Nanobody design against a bacterial thioesterase

The target is a bacterial thioesterase: MNLYFRLLWLSLMARFRPRLGALDESVLRMRVWPFDLDLNRHMNNGRFLTLMDLGRIDLMLRSGLGRVVVRERWMPVIASSMVRWRRSLLPFQRFELRSRMLCWDDKWFYVEQRFVRDGRTVAIGLVKGVIRCRGGHVPPAEVFAQVLGQAPEAPPVPAAIEDWRAFEGHLSGLD

The starting nanobody, numbered sequentially rather than by an antibody scheme: QVQLQESGGGLVQPGGSLRLSCAASGTIISSNYMGWYRQAPGKERELVASISKKGLTRYAESVEGRFTISRDNVKNTLYLQMNSLKPEDTAMYYCRDLNSGSWGQGTQVTVSS

The predicted pose of the binder on its target:
């Protein structure tokens, strides 16, 4: 419920905020509210994942991808996510959710999302996503070419992402 | 300066074939994400086919199975083989370097009886 008000606010305010390029960082400033808490009176781990959606939506709206997704009938899909928690967030604490496109390849987008309080990372998430269309997926280069007019050179793939790919390869063997 | 020059367009009957060529200078086709686009009268440009740096190809649903994108790295030339052409394929066809955003000047393809 609170998420729907945050979504409405992001949607209304996106046109007044600076446009974001392919590698620019979204920064959302938030506070822990009582309805965000678990039984131990700190932010619920699942709530972190829910809030991460807001950061990716901000990236999509402010990059111009949102218009293209609707026009082309594309469907952004999350294939995998991971979160590493280092510190708890307590009631009424302020924090930032910082989201950026970390890298991409011929199919996948990798988004880094960090929860930051007082200059310290309290949690870090990685999200692996794809843009689907009728009959398949849209490569990141085509997405960027459509949204930005050109596809920027992809950043080097970090070792952590290479290791994540390898790990997921083993999971595919369980299908 | 990236320069792309298309050729091979023309008039063809339905069911016919054409091969479009795109000669490139100022860029290396094998190092970039390349694509063919088309624009029919009164419509927006649409991607027809693309080829990645690694050679992975992708096609618009409307042309899959009929069109083939390829490249010749020695000649630094991008190709679009168009088979089983339909009147709906009538359009100006453009070569594009997706990384630089550069477009060619276009070549007209007309499919009519």
């Amino acid at each position: 419920m609170n998420l729907y008000f945050r979504l409405l606010w992001l949607s209304l305010m996106a046109r007044f905020r600076p446009r974001l390029g392919a590698l620019d960082e979204s920064v959302l400033r938030m506070r822990v509210w009582p309805f965000d808490l678990d039984l131990n009176r700190h932010m619920n781990n699942g709530r972190f994942l829910t809030l991460m959606d807001l950061g990716r939506i901000d990236l999509m709206l402010r990059s111009g991808l949102g218009r293209v997704v609707v026009r082309e009938r594309w469907m952004p899909v999350i294939a995998s996510s991971m979160v590493r928690w280092r510190r708890s967030l307590l009631p009424f604490q302020r924090f930032e959710l910082r989201s950026r496109m970390l890298c991409w390849d011929d199919k996948w987008f990798y988004v880094e999302q960090r929860f930051v309080r007082d200059g310290r990372t309290v949690a870090i998430g990685l999200v692996k996503g794809v843009i689907r269309c009728r009959g398949g997926h849209v490569p990141p280069a085509e997405v960027f070419a459509q949204v930005l007019g050109q596809a920027p050179e992809a950043p080097p793939v970090p070792a952590a992402i290479e290791d994540w790919r390898a790990f997921e390869g083993h999971l595919s063997g369980l299908d | 300066q990236v320069q792309l020059q298309e050729s091979g367009g023309g008039l063809v009957q339905p069911g016919g074939s054409l091969r479009l060529s795109c000669a490139a200078s100022g860029t290396i086709i094998s190092s970039n994400y390349m694509g063919w686009y088309r624009q029919a009268p009164g419509k927006e440009r649409e991607l027809v086919a693309s080829i990645s740096k690694k050679g992975l190809t992708r096609y618009a649903e409307s042309v899959e199975g009929r069109f083939t994108i390829s490249r010749d790295n020695v000649k630094n030339t991008l190709y679009l083989q168009m088979n089983s052409l339909k009147p709906e394929d009538t359009a100006m066809y453009y070569c594009r370097d997706l990384n630089s955003g550069s477009w060619g000047q276009g070549t007209q393809v007309t499919v009519s009886s």

All structures and changes in binding described here are computed by a model, not measured.

The first design changes Arg96 to Phe and Asn99 to Leu in the binder's CDR3 and is predicted to be severely damaging. Arg96 hydrogen bonds to the backbone of target Gly149, and Asn99 to that of target Ala151. Neither hydrophobic side chain can make such a bond, which may be why no reliable complex emerges. The starting sequence remains the baseline.

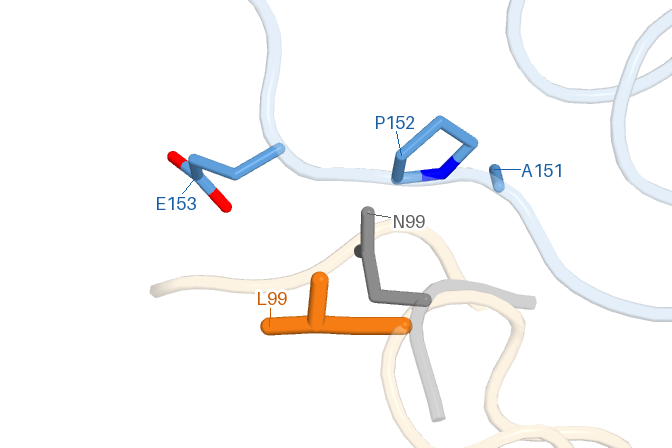
Asn99 to Leu is overlaid on the earlier pose near target Ala151, Pro152 and Glu153, with the old side chain gray, the new one orange and the target blue. The close-ups each come from a single predicted structure, whose polar contacts are dashed; a bond that most other predictions lack is treated as absent in the text.

With Leu98 to Ile and Ser100 to Val, the nanobody is far less likely to bind, by the model. Leu98 rests against target Glu142 and Ala145 and makes a backbone hydrogen bond with Ala151, while Ser100 only grazes target Gln150. The variant cannot be placed with confidence. Both new side chains branch close to the backbone and could distort this stretch of CDR3.

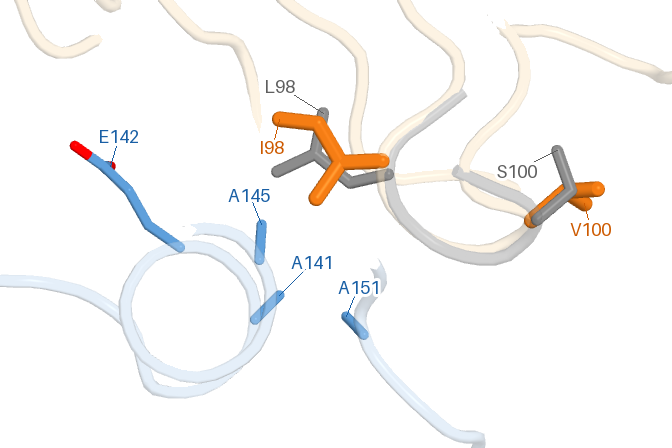
Leu98 to Ile and Ser100 to Val are shown with target Ala141, Glu142, Ala145 and Ala151.

Pairing Tyr33 to Ile in CDR1 with Arg96 to Leu is predicted to be very damaging. The binder gives up a ring lying against target Pro139 and Ala141, along with the hydrogen bond to Gly149. Either loss could matter, and there is no dependable structure to show the new contacts.

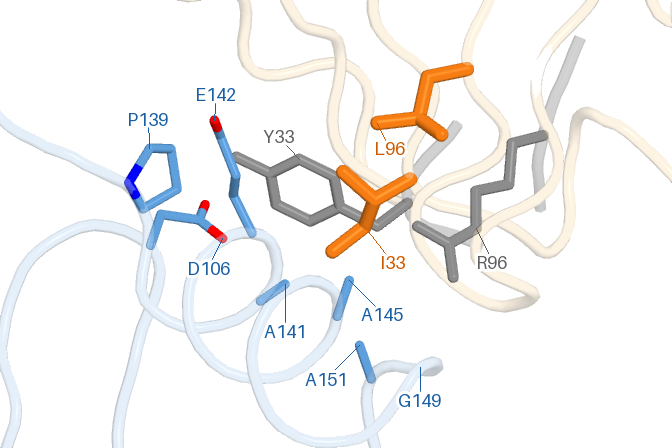
Tyr33 to Ile and Arg96 to Leu appear with target Pro139, Ala141 and Gly149.

Changing Arg58 to Tyr in CDR2 and Asn99 to Tyr makes binding much less likely, by the model. Arg58 contacts target Pro139 and forms a salt bridge with Glu142, which neutral tyrosine cannot do. The second tyrosine puts a bulky ring where Asn99 bonds to the target backbone. The pose is uncertain, and the two effects cannot be separated.

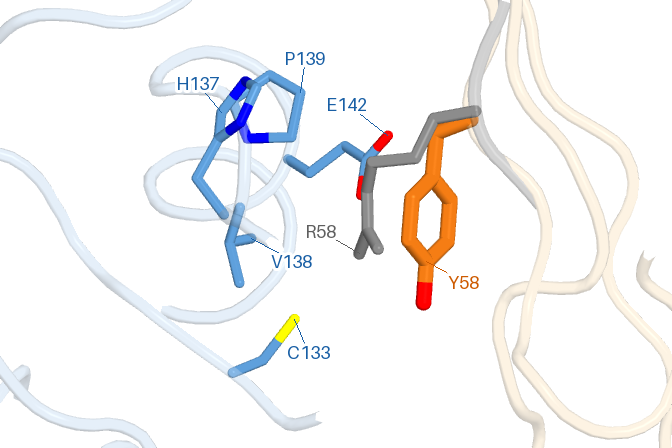
Arg58 to Tyr is overlaid on the earlier pose beside target His137, Pro139 and Glu142.

Tyr33 to His together with Ser50 to Met in CDR2 is predicted to be advantageous. His33 keeps the contact with target Ala141 but leaves Pro139, which Met50 now covers in place of serine's hydrogen bond to target Glu142. Nonpolar contact between methionine and proline plausibly helps, although neither replacement is tested alone. Binder Leu98 also loses touch with Glu142, and Asn99 loses its bond to target Ala151. This design becomes the baseline.

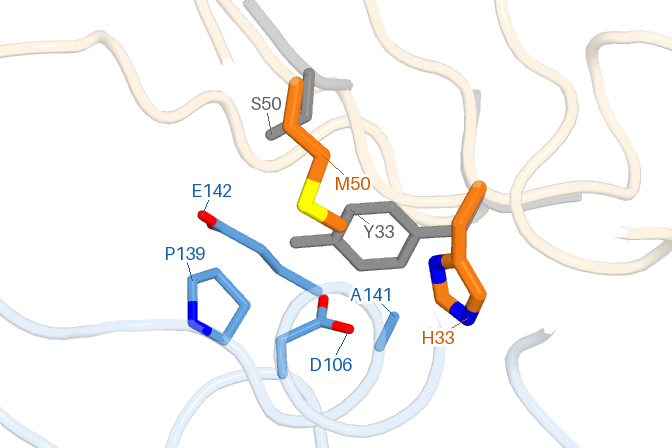
Tyr33 to His and Ser50 to Met are shown with target Asp106, Pro139, Ala141 and Glu142.

A design carrying Leu98 to Phe and Ser100 to Asn is far less likely to bind than this baseline, by the model. Phe98 retains leucine's contacts with target Ala141, Ala145 and Ala151 and adds Glu142, while position 100 stays peripheral. Binder Lys54 gains contact with target Asp106, but Lys53 loses its salt bridge to target Glu153. The larger ring may shift how the nanobody sits, so added contact need not mean better fit.

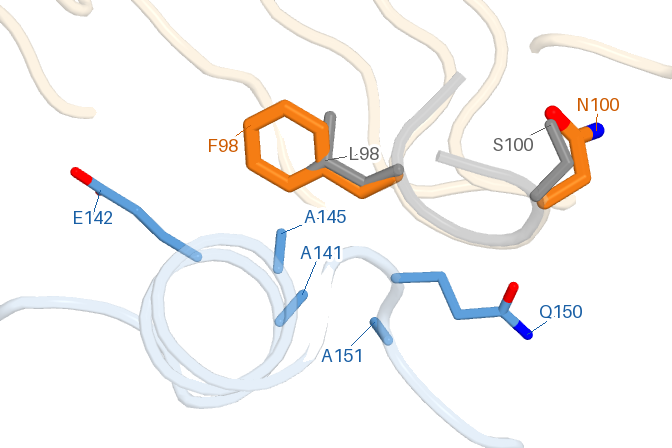
Leu98 to Phe and Ser100 to Asn appear with target Ala141, Glu142, Ala145 and Gln150.

Replacing two leucines, Leu56 to Arg in CDR2 and Leu98 to Met, is predicted to be highly damaging. Leu56 lies against target Asp106, so arginine might seem a natural partner, but no trustworthy pose supports that pairing. Flexible methionine may also fit the target's helical alanines less snugly than leucine.

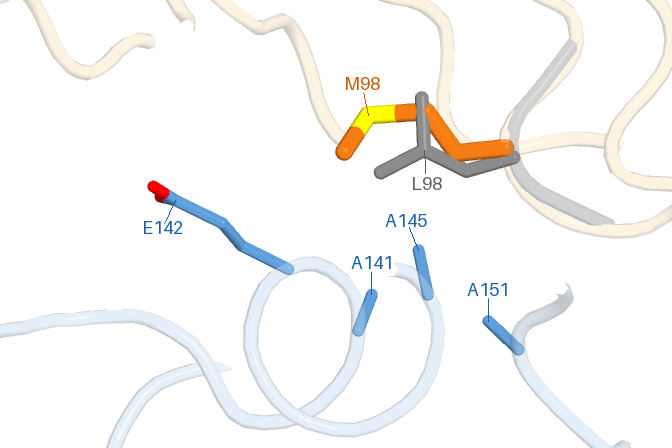
Leu98 to Met is overlaid on the earlier pose near target Ala141, Ala145 and Ala151.

Leu98 to Asn with Gly101 to Asn leaves the nanobody much less likely to bind, by the model, and without a settled position on the target. Asparagine is a polar substitute for a side chain that covers the methyl groups of target Ala141 and Ala145. Gly101 only brushes target Gly149 and Gln150, though its flexibility could matter to CDR3.

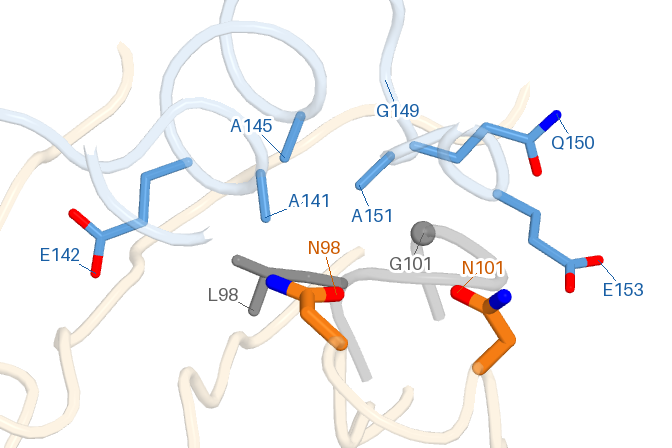
Leu98 to Asn and Gly101 to Asn are shown with target Ala141, Ala145, Gly149 and Gln150.

With Ile29 to Val in CDR1 and Leu56 to Ser, the design is more likely to bind, by the model. Position 29 has no consistent target contact before or after, and Ser56 only skims target Asp106 where leucine pressed against it. Removing a greasy group from beside a carboxylate is a plausible benefit, though an indirect effect of Val29 is possible. Both replacements enter the baseline.

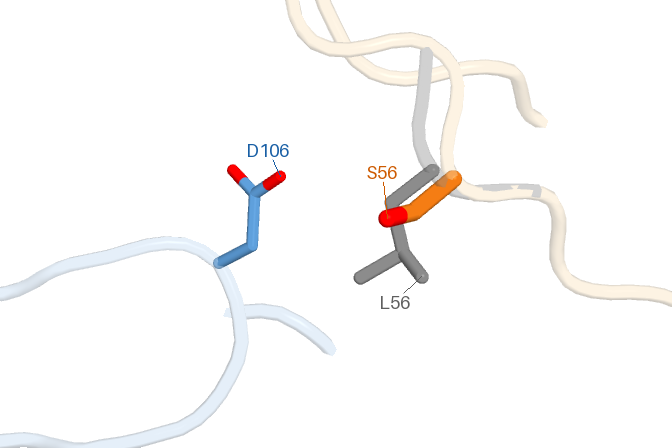
Leu56 to Ser is shown beside target Asp106.

Ser30 to Gly in CDR1 plus Arg58 to Tyr is predicted to be tolerated, with essentially no change. Position 30 stays off the interface. Tyr58 keeps the contact with target Pro139 but gives up the salt bridge to Glu142, which now touches and hydrogen bonds to binder framework Tyr37. Binder Met50 gains target Ala141, while binder Glu61 loses its salt bridge to target Arg134. Gains and losses appear to cancel, and the baseline stands.

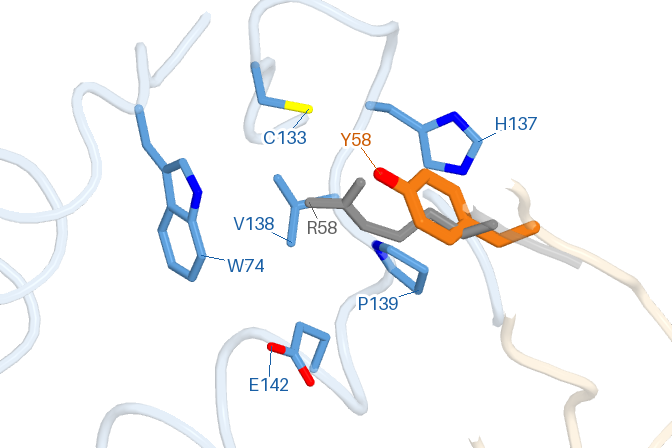
Arg58 to Tyr appears with target Trp74, His137, Pro139 and Glu142.

Combining Ser52 to Gly in CDR2 with Leu98 to Phe is predicted to be severely damaging. Glycine removes the hydroxyl that bonds to target Asp106, and phenylalanine again adds bulk facing the target helix. The model finds no convincing arrangement, so both explanations are inferences.

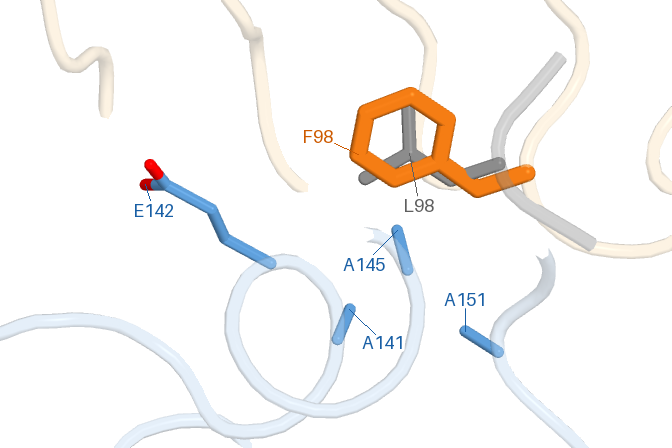
Leu98 to Phe is shown with target Ala141, Glu142, Ala145 and Ala151.

The design with His33 to Phe and Arg58 to Tyr is less likely to bind, by the model. Phe33 reaches target Asp106 as well as Ala141, Tyr58 meets target His137 and Pro139, and the gains at binder Tyr37 and Met50 recur. However, binder Ser52, Lys53 and Glu61 lose their polar links to target Asp106, Glu153 and Arg134, respectively. A nonpolar ring beside the aspartate may disturb more than the added packing repays.

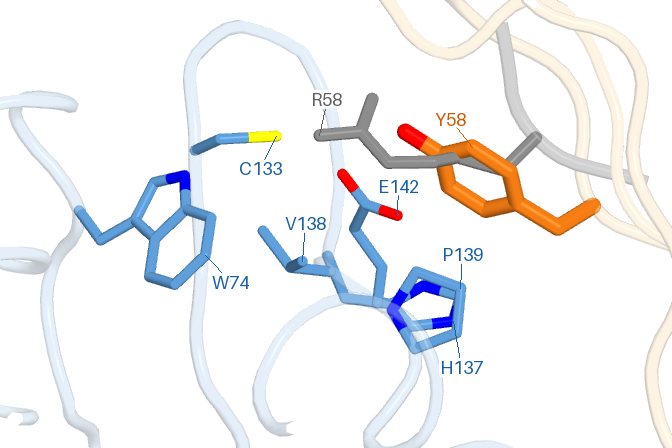
Arg58 to Tyr is drawn among target His137, Val138, Pro139 and Glu142.

Ser56 to His with Arg96 to Gln is predicted to be very damaging. His56 gains a hydrogen bond to target Asp106, but the shorter Gln96 hardly reaches target Gly149, whereas arginine bonds to the backbone of both Ala145 and Gly149. Losing that hold near the end of the helix is the likelier cause.

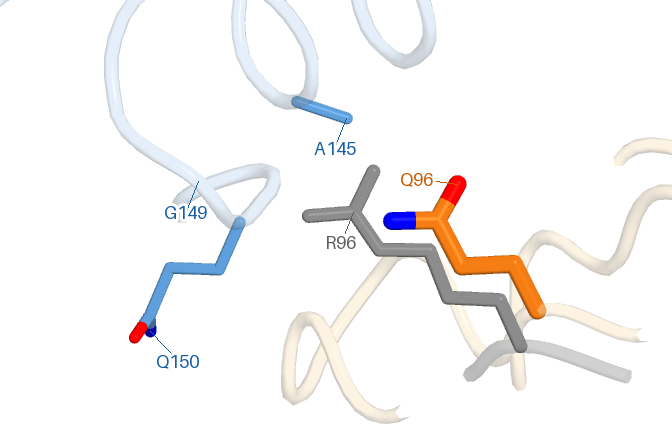
Arg96 to Gln appears with target Ala145, Gly149 and Gln150.

Asn32 to Lys in CDR1 alongside Arg58 to Tyr is predicted to be advantageous. Tyr58 sits on target Pro139, binder Tyr37 again takes up target Glu142, and Met50 extends to target Ala141. Binder Asn99 loses a backbone hydrogen bond to target Gln150, but this time the Glu61 salt bridge survives. Neither residue at position 32 steadily touches the target, so the contacts do not explain what lysine contributes. The pair joins the baseline.

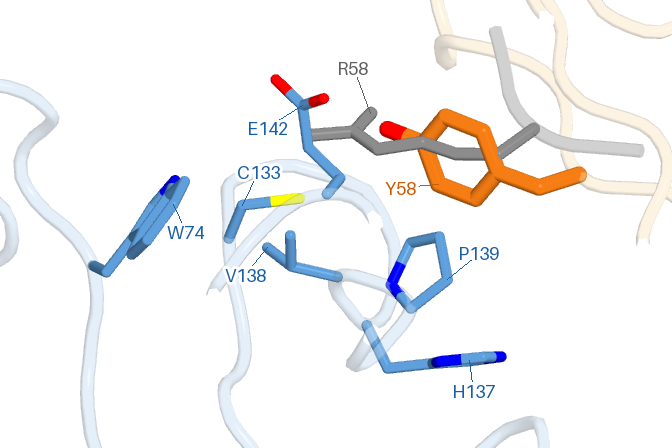
Arg58 to Tyr is shown near target Cys133, His137, Pro139 and Glu142.

Binding becomes far less likely, by the model, with Ser56 to Arg and Leu98 to Val. In this baseline Ser56 hydrogen bonds to target Asp106; arginine touches it without that bond and brings a positive charge close to target Lys107. The shorter Val98 keeps target Ala141 and the backbone bond but loses Ala145, and binder Glu61 loses its salt bridge. Repulsion and thinner packing may both contribute.

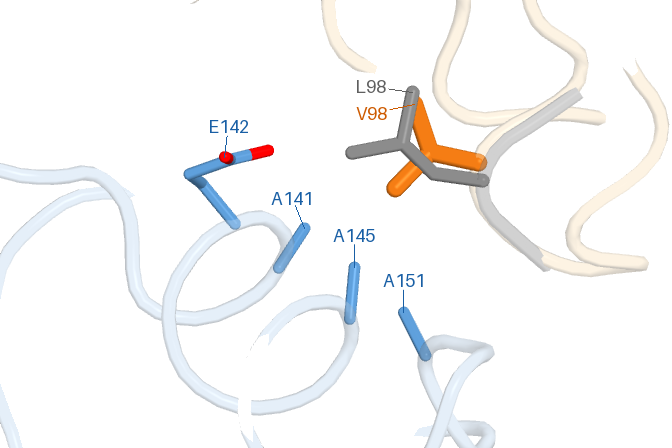
Leu98 to Val is shown with target Ala141, Glu142, Ala145 and Ala151.

Returning Tyr58 to Arg while changing Leu98 to Phe is predicted to be highly damaging. Tyrosine's contact with target Pro139 and leucine's fit on the helix are both altered, and no reliable pose results. Since earlier baselines accommodate Arg58, suspicion falls more on Phe98.

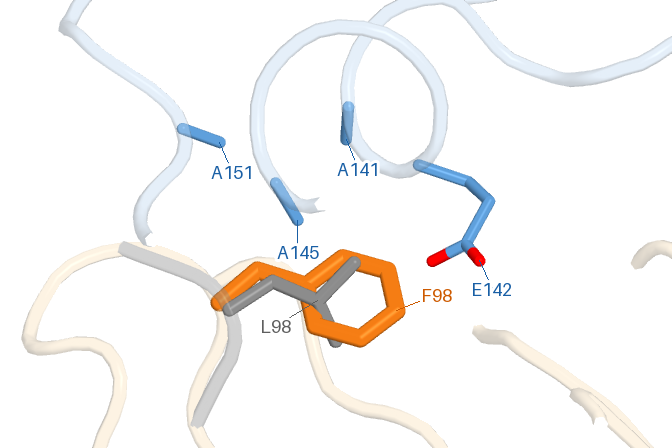
Leu98 to Phe is overlaid on the earlier pose beside target Ala141, Glu142, Ala145 and Ala151.

The best design carries Ile29 to Val, Asn32 to Lys, Tyr33 to His, Ser50 to Met, Leu56 to Ser and Arg58 to Tyr. It is far more likely to bind than the start, by the model, with moderate confidence in its interface.

Its sequence is: QVQLQESGGGLVQPGGSLRLSCAASGTIVSSKHMGWYRQAPGKERELVAMISKKGSTYYAESVEGRFTISRDNVKNTLYLQMNSLKPEDTAMYYCRDLNSGSWGQGTQVTVSS

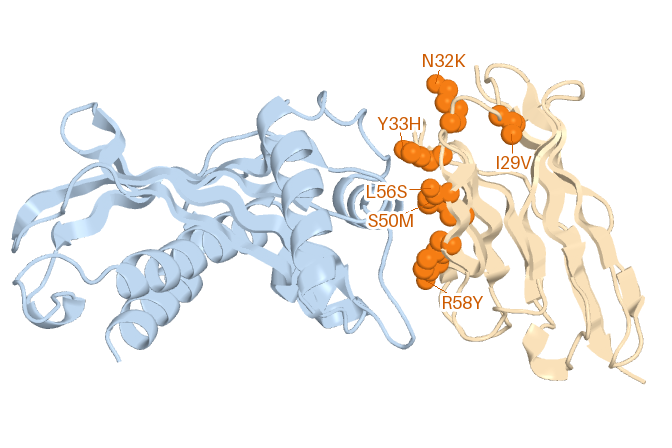
The whole complex shows the target in pale blue, the binder in pale orange and the replaced side chains as orange spheres.

The predictions favor a binder that covers target Pro139, Ala141 and Ala145 and surrounds that nonpolar patch with polar bonds. On the binder, the covering comes from His33, Met50, Tyr58 and Leu98, with Tyr58 part of an improvement only alongside Lys32. Framework Tyr37 and Leu47 meet target Glu142. Around them, the model prefers the small hydroxyl side chains of Ser52 and Ser56 at target Asp106, the charges of Lys53 and Glu61 opposite target Glu153 and Arg134, and the hydrogen bond donors Arg96 and Asn99 at the target backbone.

The predictions argue against changing the size, branching or polarity of binder Leu98, replacing Arg96 or Asn99, putting arginine at position 56, or trading the outer salt bridges for more packing. Because every replacement comes paired with another, these preferences are best supported where the pattern repeats, at Leu98 and Arg96.